Researcher: The target is a PIN domain-containing protein from the Microgenomates group, possibly a single domain of it: MQKFLVDTNVWIDFLNKRENAIDLINKLTQTGEVFSSILTIIELRAGWTDEKSRHFLPIFYAQTKIIDISIEIAELAGRFLQVYKTKGISLSTVDTIIGSTAIMENCQLVTGNKKDFPMPEIKLYEIEE

The starting minibinder is: MSEKMKKIIKELIEKLKSILESGNDKEFEEFNRTIVEARKPKSSEAKEFFKELAKEMMKEVFN

The predicted pose of the binder on its target:
Amino acid sequence: MQKFLVDTNVWIDFLNKRENAIDLINKLTQTGEVFSSILTIIELRAGWTDEKSRHFLPIFYAQTKIIDISIEIAELAGRFLQVYKTKGISLSTVDTIIGSTAIMENCQLVTGNKKDFPMPEIKLYEIEE
Amino acid sequence: MSEKMKKIIKELIEKLKSILESGNDKEFEEFNRTIVEARKPKSSEAKEFFKELAKEMMKEVFN
Repeated sequence: MQKFLVDTNVWIDFLNKRENAIDLINKLTQTGEVFSSILTIIELRAGWTDEKSRHFLPIFYAQTKIIDISIEIAELAGRFLQVYKTKGISLSTVDTIIGSTAIMENCQLVTGNKKDFPMPEIKLYEIEE
Repeated sequence: MSEKMKKIIKELIEKLKSILESGNDKEFEEFNRTIVEARKPKSSEAKEFFKELAKEMMKEVFN
């Protein structure tokens, strides 16, 4: 069964009722299992008032399973940051943890910002159109 | 999906409606924790139950 790790920007579009994001999440749910990083909770909550949070968090939690940051994920992310730094590439810590989560949990990463994930070990989901 | 599962979804939606009207943060936290615990990554869960629950929640929030 396919496993999908959905990045925060896709959830924002979904909760704003953008049709392409709704169609995408529905397709992923029918095709396999939908996961999100625990970091996505932080990013979503940071953009919401208490009122908006009360309306949206139940939907988010019903739509996805949540993956914690394990020691193994943290170590892999740290290794990526160090390796790419030696190449002169400064990766985002948040994006690197999300990408490492996808690798360690054997997920396809679903994101609108593929440029933020240059690591070839990451299996990127091909969003059609 | 069984009639028992449909009844549980209906009860959860009514609970969500009540919590949204009251704004009780403790009840929100408990409601969300229940969903998150039932949806742990390696848990055996009724996939169709949560798919239908999410659909009904969407109707409630966006109407």

Every structure and outcome here is a computed prediction, untested by experiment.

The first round makes D25Q and K42D. Binder Asp25 forms a salt bridge with target Arg54, while binder Lys42, in a loop, has no lasting contact. Is this a predicted upgrade?

Modeller: Yes, a plain upgrade, and the variant becomes the parent sequence. Gln25 hydrogen-bonds to target Arg54, and Asp42 forms a salt bridge with target Lys65, despite lying near the like-charged Glu33. Replacing a positive charge with a negative one beside Lys65 plausibly helps, though either substitution could be responsible.

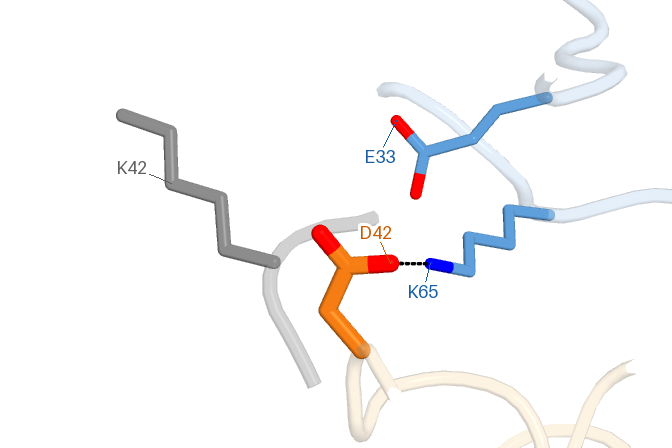
K42D with target Glu33 and Lys65, showing the old side chain in gray, the new in orange and target residues in blue. Only one of the repeated predictions is pictured each time, with dashes for its possible hydrogen bonds; the discussion ignores those that don't recur across predictions.

Researcher: Next come R39D and A54L. Binder Arg39 hydrogen-bonds to the backbone of target Ala62 and Gln63 and lies along Thr64 and Lys65. Binder Ala54 sits against target Ala62 and Gln63. Which sequence is predicted to bind more strongly?

Modeller: The parent, by far. The variant has no reliable placement. Aspartate cannot donate arginine's hydrogen bonds, and leucine may crowd a space that suits alanine.

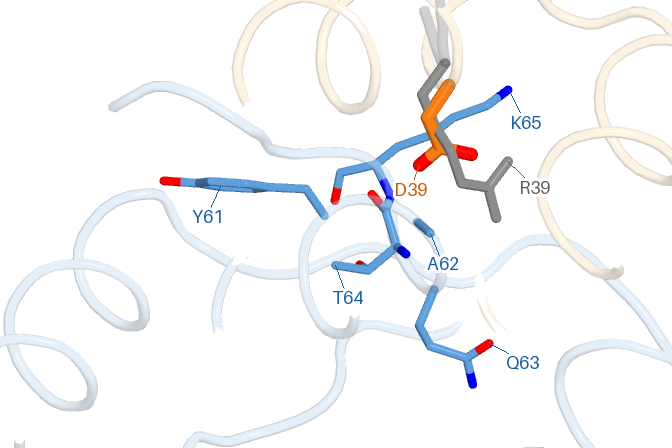
R39D overlaid on the parent pose, with target Tyr61 through Lys65.

Researcher: R39H changes that arginine alongside M57R. Binder Met57, in the third helix, rests against target Pro58 and Ile59. Is this variant expected to bind less well?

Modeller: Yes, much less well, and its position is uncertain. Histidine probably falls short of the target backbone, while arginine at 57 brings charge to a nonpolar patch.

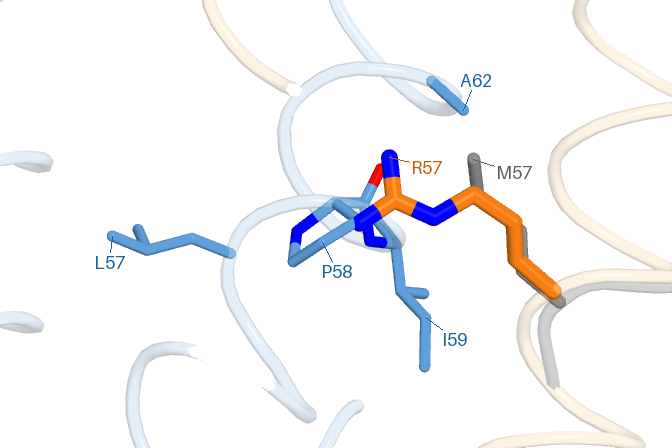
M57R overlaid on the parent pose, with target Pro58, Ile59 and Ala62.

Researcher: Rate R39I with V61W: helps, hurts or neutral? Binder Val61 nestles against target His55, Phe56 and Ile59.

Modeller: It hurts badly in the prediction, leaving no dependable complex. Isoleucine's side chain cannot hydrogen-bond, and tryptophan may be too bulky for valine's place.

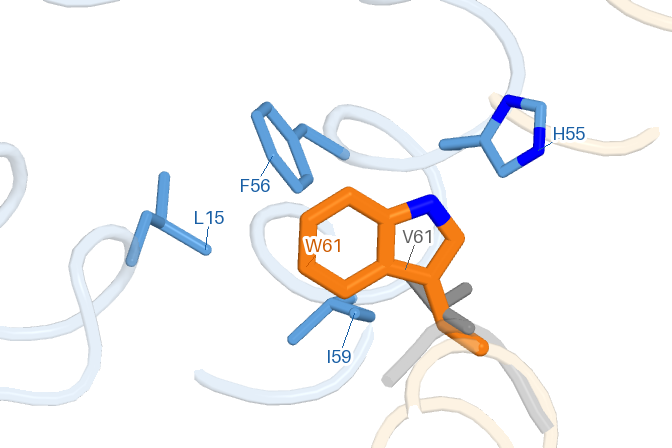
V61W overlaid on the parent pose, with target His55, Phe56 and Ile59.

Researcher: What about V36I and M57T? Binder Val36 touches target Tyr61, and Met57 covers the Pro58 and Ile59 patch. Is that an upgrade?

Modeller: No, a large predicted downgrade, with no settled binding mode even though Arg39 remains. Short, polar threonine may cover the patch poorly, but the larger isoleucine could also contribute.

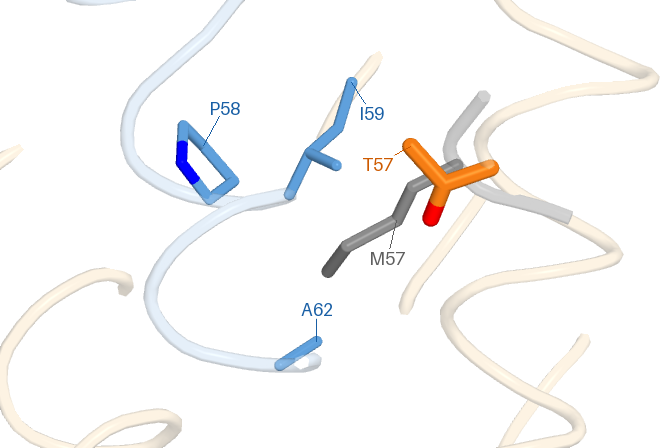
M57T overlaid on the parent pose, with target Pro58, Ile59 and Ala62.

Researcher: Rank G23W with V36Y against the parent sequence. Binder Gly23, in a loop, grazes target Arg54, and Val36 meets target Tyr61.

Modeller: The parent is predicted to bind far more strongly. Trp23 reaches target Glu51 and Arg54, while Tyr36 trades Tyr61 for Ile66. Losing the Tyr61 contact or the loop glycine's flexibility may outweigh the added surface.

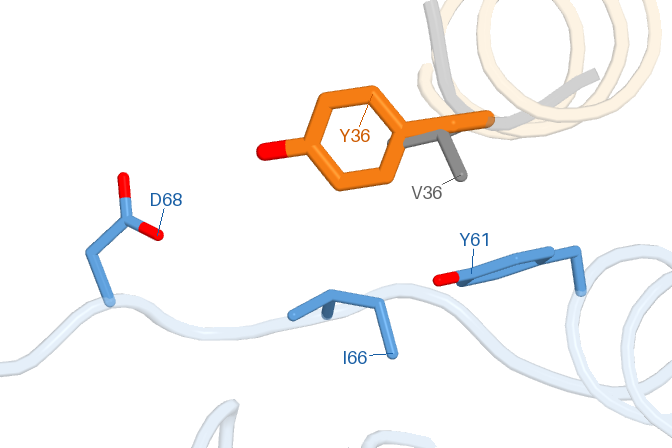
V36Y with target Tyr61, Ile66 and Asp68.

Researcher: V36F changes the same neighbor of target Tyr61, together with K51S. Binder Lys51 only brushes target Thr29 and Gln30. Does predicted binding weaken?

Modeller: Yes, plainly. Phe36 touches both Tyr61 and Ile66 on the target, and Ser51 makes no lasting contact. The contacts don't clearly explain the drop, though every enlargement of Val36 so far accompanies a loss.

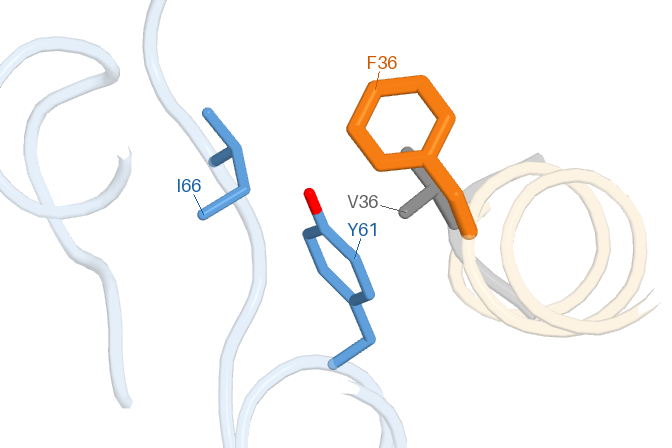
V36F with target Tyr61 and Ile66.

Researcher: How do you rate L16V with F31V? Binder Leu16 and Phe31 both lean against target Pro58.

Modeller: The pair plainly hurts predicted binding. Val16 still reaches Pro58, but Val31 does not. Binder Lys47 also exchanges its hydrogen bonds to the backbone of target Thr29 and Gly32 for a salt bridge with Glu33. Smaller side chains probably loosen the fit around the proline.

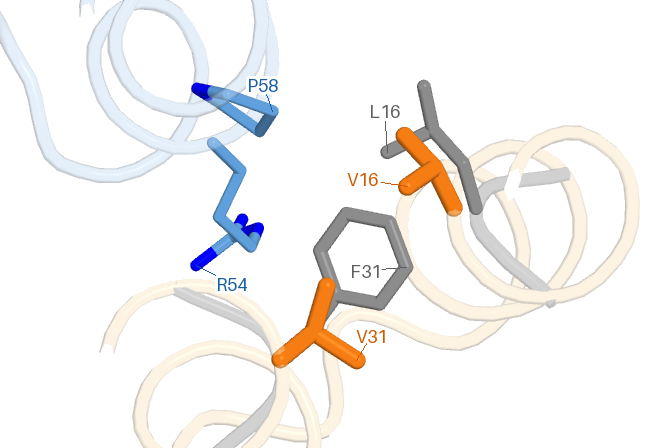
L16V and F31V with target Arg54 and Pro58.

Researcher: Now N32S and M58D. Binder Asn32 lies against target Tyr61, and binder Met58 against target Phe14 and Ile59. Do they improve on the parent sequence?

Modeller: No, the prediction is far worse. Ser32 keeps the Tyr61 contact. Asp58 gains a salt bridge with target Lys17 but gives up methionine's hydrophobic contacts, and binder Val61 loses target His55. An exposed ion pair probably cannot repay that lost packing.

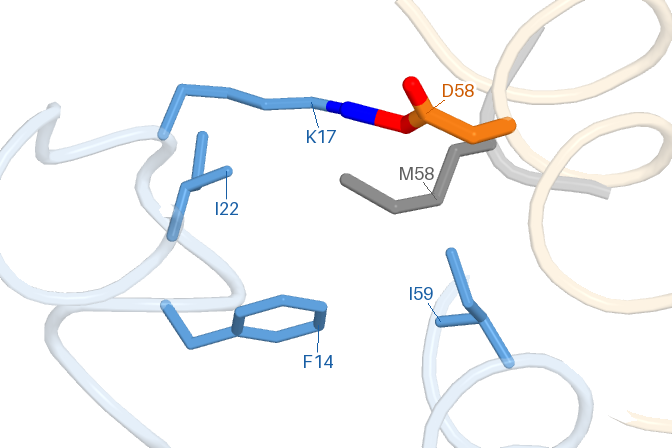
M58D with target Phe14, Lys17 and Ile59.

Researcher: R39L and M57L put leucine in place of the backbone-bonding arginine and the methionine over target Pro58 and Ile59. Which ranks higher, variant or parent?

Modeller: The parent has much stronger predicted binding, and the variant cannot be placed with confidence. Leucine keeps position 57 hydrophobic, but its branched shape may fit poorly, and losing Arg39's hydrogen bonds could be enough alone.

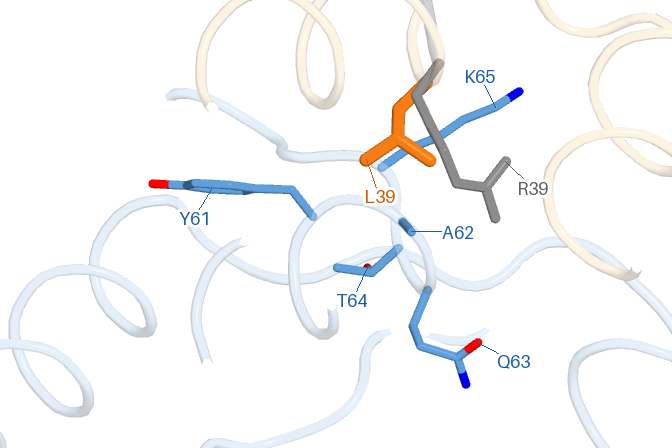
R39L overlaid on the parent pose, with target Tyr61 through Lys65.

Researcher: R39E comes with L53E, where binder Leu53 just skims target Ala62. Should this variant bind less well?

Modeller: Yes, far less well by prediction, with no trustworthy arrangement. Glutamate is probably repelled by the backbone oxygens that arginine engages, and a charge at 53 may disturb the binder's own packing.

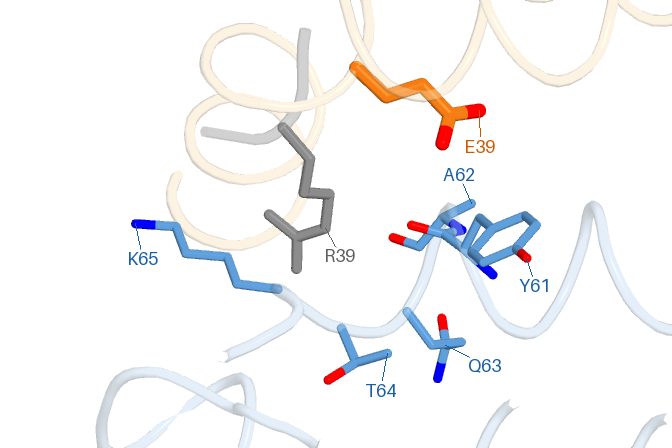
R39E overlaid on the parent pose, with target Tyr61 through Lys65.

Researcher: Rate R39S with D42V. Besides the arginine, this replaces the binder aspartate paired with target Lys65.

Modeller: It hurts predicted binding severely, and no clear docking emerges. Serine lacks arginine's reach and valine has no charge, so the binder likely loses neighboring polar anchors together.

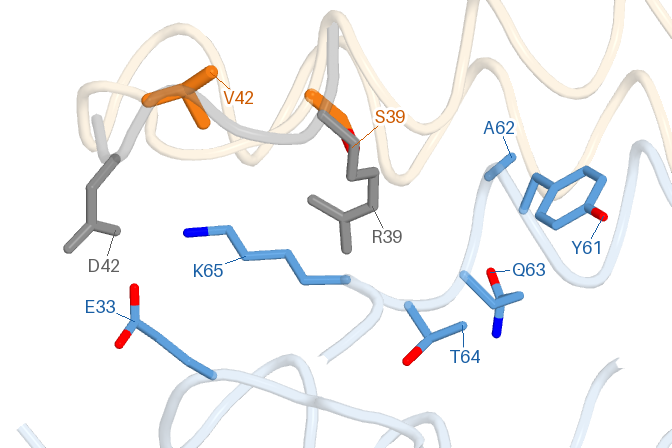
R39S and D42V overlaid on the parent pose, with target Glu33, Ala62, Gln63 and Lys65.

Researcher: Is N32Y with M57V an upgrade? Binder Asn32 adjoins target Tyr61, and Met57 spans target Pro58 and Ile59.

Modeller: No, it is a steep predicted downgrade with an unresolved interface. Valine may be too short to replace methionine, or tyrosine too large beside Tyr61.

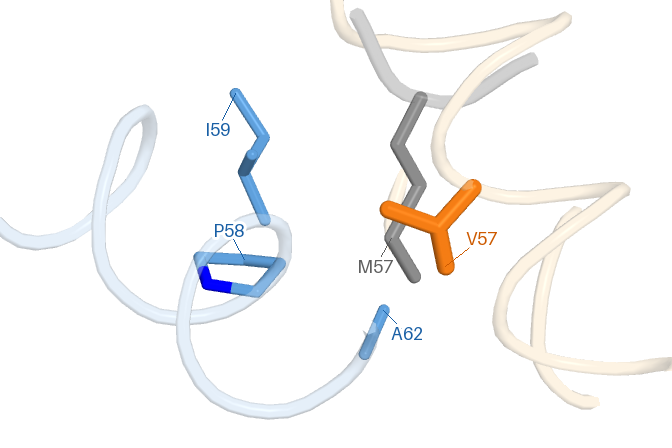
M57V with target Pro58, Ile59 and Ala62.

Researcher: Consider F28Y and D42E. Binder Phe28 lies across target Ser53, Arg54, Leu57 and Pro58, and Asp42 pairs with target Lys65. How does the variant rank?

Modeller: The parent sequence is predicted to be much stronger. Tyr28 hydrogen-bonds to the backbone of target Ser53 and keeps Arg54 and Pro58, but loses Leu57. Glu42 preserves the salt bridge, still near target Glu33. The hydroxyl may displace the ring, though these modest contact changes hardly explain so large a drop.

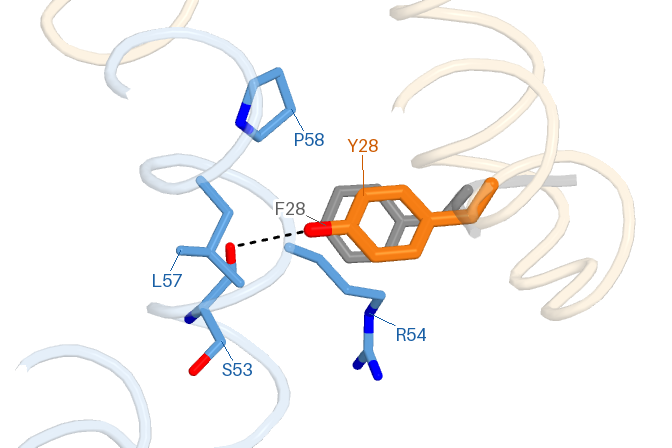
F28Y with target Ser53, Arg54, Leu57 and Pro58.

Researcher: M57H and V61T alter binder residues that share target Ile59, with Met57 also touching Pro58 and Val61 touching His55 and Phe56. Is binding expected to suffer?

Modeller: Yes, greatly, and the model finds no convincing fit. Both substitutions add polarity, which probably suits this largely hydrophobic surface poorly.

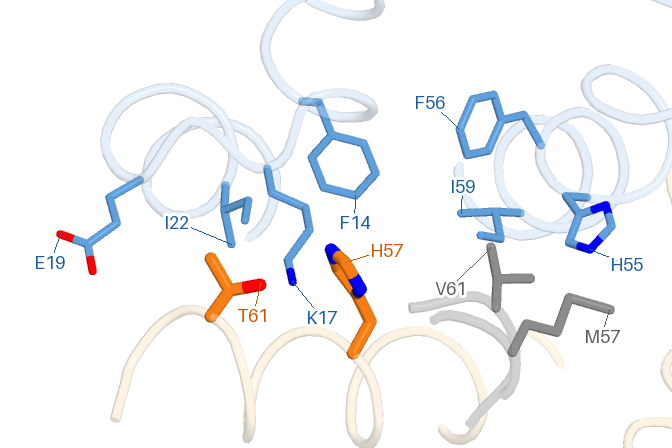
M57H and V61T overlaid on the parent pose, with target His55, Phe56 and Ile59.

Researcher: Do L16I and Q25M help or hurt? Binder Leu16 contacts target Pro58, and Gln25 hydrogen-bonds to target Arg54.

Modeller: They hurt predicted binding heavily, leaving the binder's location in doubt. Methionine gives up a polar partner for Arg54, and isoleucine, branched near the backbone like the earlier valine, may fit the helix less well.

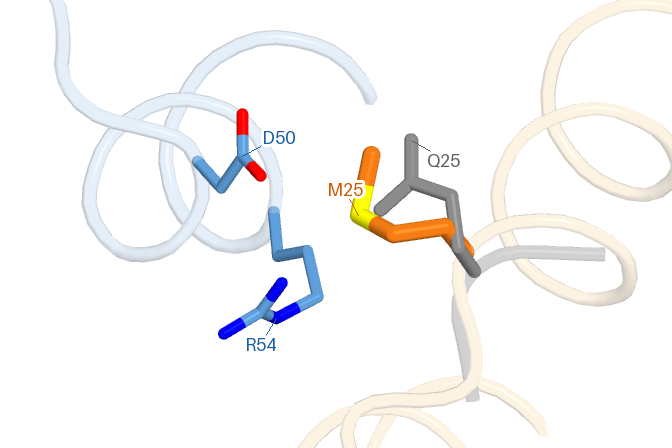
Q25M with target Asp50 and Arg54.

Researcher: Next are P41D and K47Y. Binder Pro41 lightly touches target Lys65, while Lys47 hydrogen-bonds to the backbone of target Thr29 and Gly32. An upgrade?

Modeller: No, a sideways move in predicted binding, so the parent sequence stays. Asp41 remains at the fringe of Lys65, and Tyr47 hydrogen-bonds to target Glu33 instead. This edge seems to accept one polar contact in place of another.

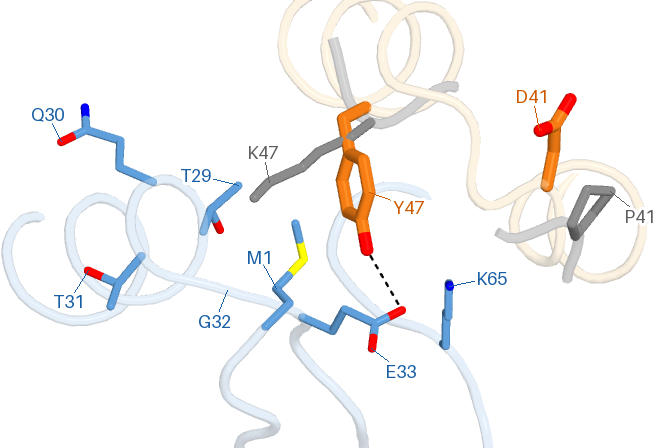
K47Y and P41D with target Thr29, Gly32, Glu33 and Lys65.

Researcher: Rank F28W with K51Q against the parent sequence. Binder Phe28 covers target Ser53, Arg54, Leu57 and Pro58, and Lys51 glances off target Thr29 and Gln30.

Modeller: The variant is predicted to be far stronger, and both substitutions carry forward. Trp28 keeps contact with target Arg54, Leu57 and Pro58 and hydrogen-bonds to the Arg54 backbone. Gln51 only brushes target Asn26, Thr29 and Gln63, while binder Met58 gains target Leu15. Tryptophan's broad ring and NH donor offer the likelier explanation, but the substitutions are never separated.

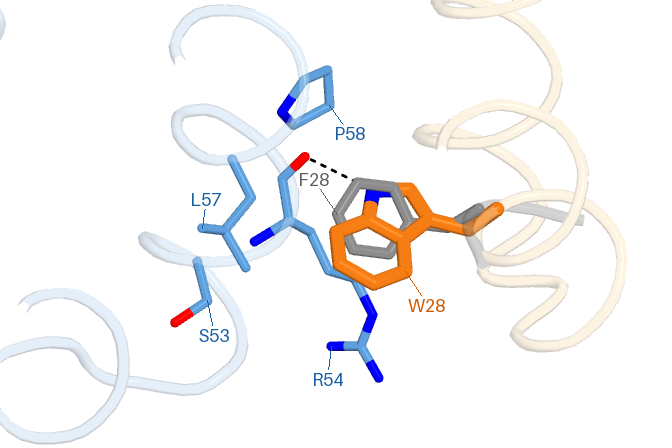
F28W with target Ser53, Arg54, Leu57 and Pro58.

Researcher: Which design is best overall?

Modeller: The one carrying D25Q, F28W, K42D and K51Q. It ranks far above the start in predicted binding, with a confidently modelled interface: MSEKMKKIIKELIEKLKSILESGNQKEWEEFNRTIVEARKPDSSEAKEFFQELAKEMMKEVFN

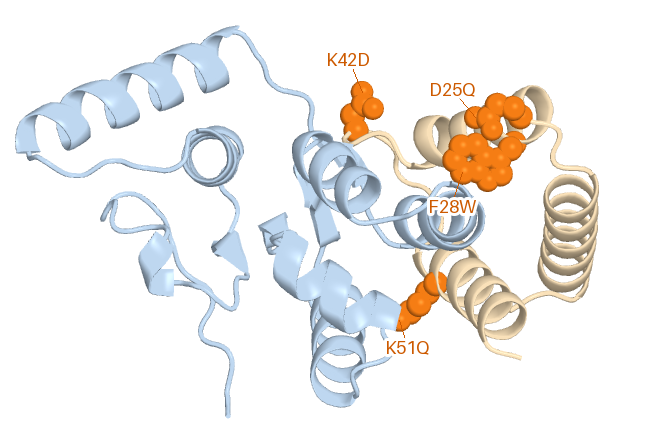
The final complex, with the target pale blue, the binder pale orange and side chains that differ from the start as orange spheres.

Researcher: What does this target want from a binder?

Modeller: The predictions favor close hydrophobic coverage of the target helix running from Arg54 to Gln63. Binder Leu16, Phe31 and Trp28 gather around target Pro58, with the tryptophan also bonding to the backbone. Binder Met57, Met58 and Val61 surround target Ile59, and compact residues at binder positions 32, 36 and 54 sit against target Tyr61 and Ala62.

Among polar contacts, they favor binder Arg39 reaching the backbone of target Ala62 and Gln63, glutamine at 25 facing target Arg54, and aspartate at 42 facing target Lys65. Binder positions 41 and 47 appear more tolerant.

They disfavor replacing Arg39 or Met57, adding charge or polarity over the hydrophobic patch, enlarging Val36, and shrinking the side chains around target Pro58. Because substitutions always come in pairs, each preference is an inference, best supported for Arg39 and Met57, where varied replacements all accompany large predicted losses.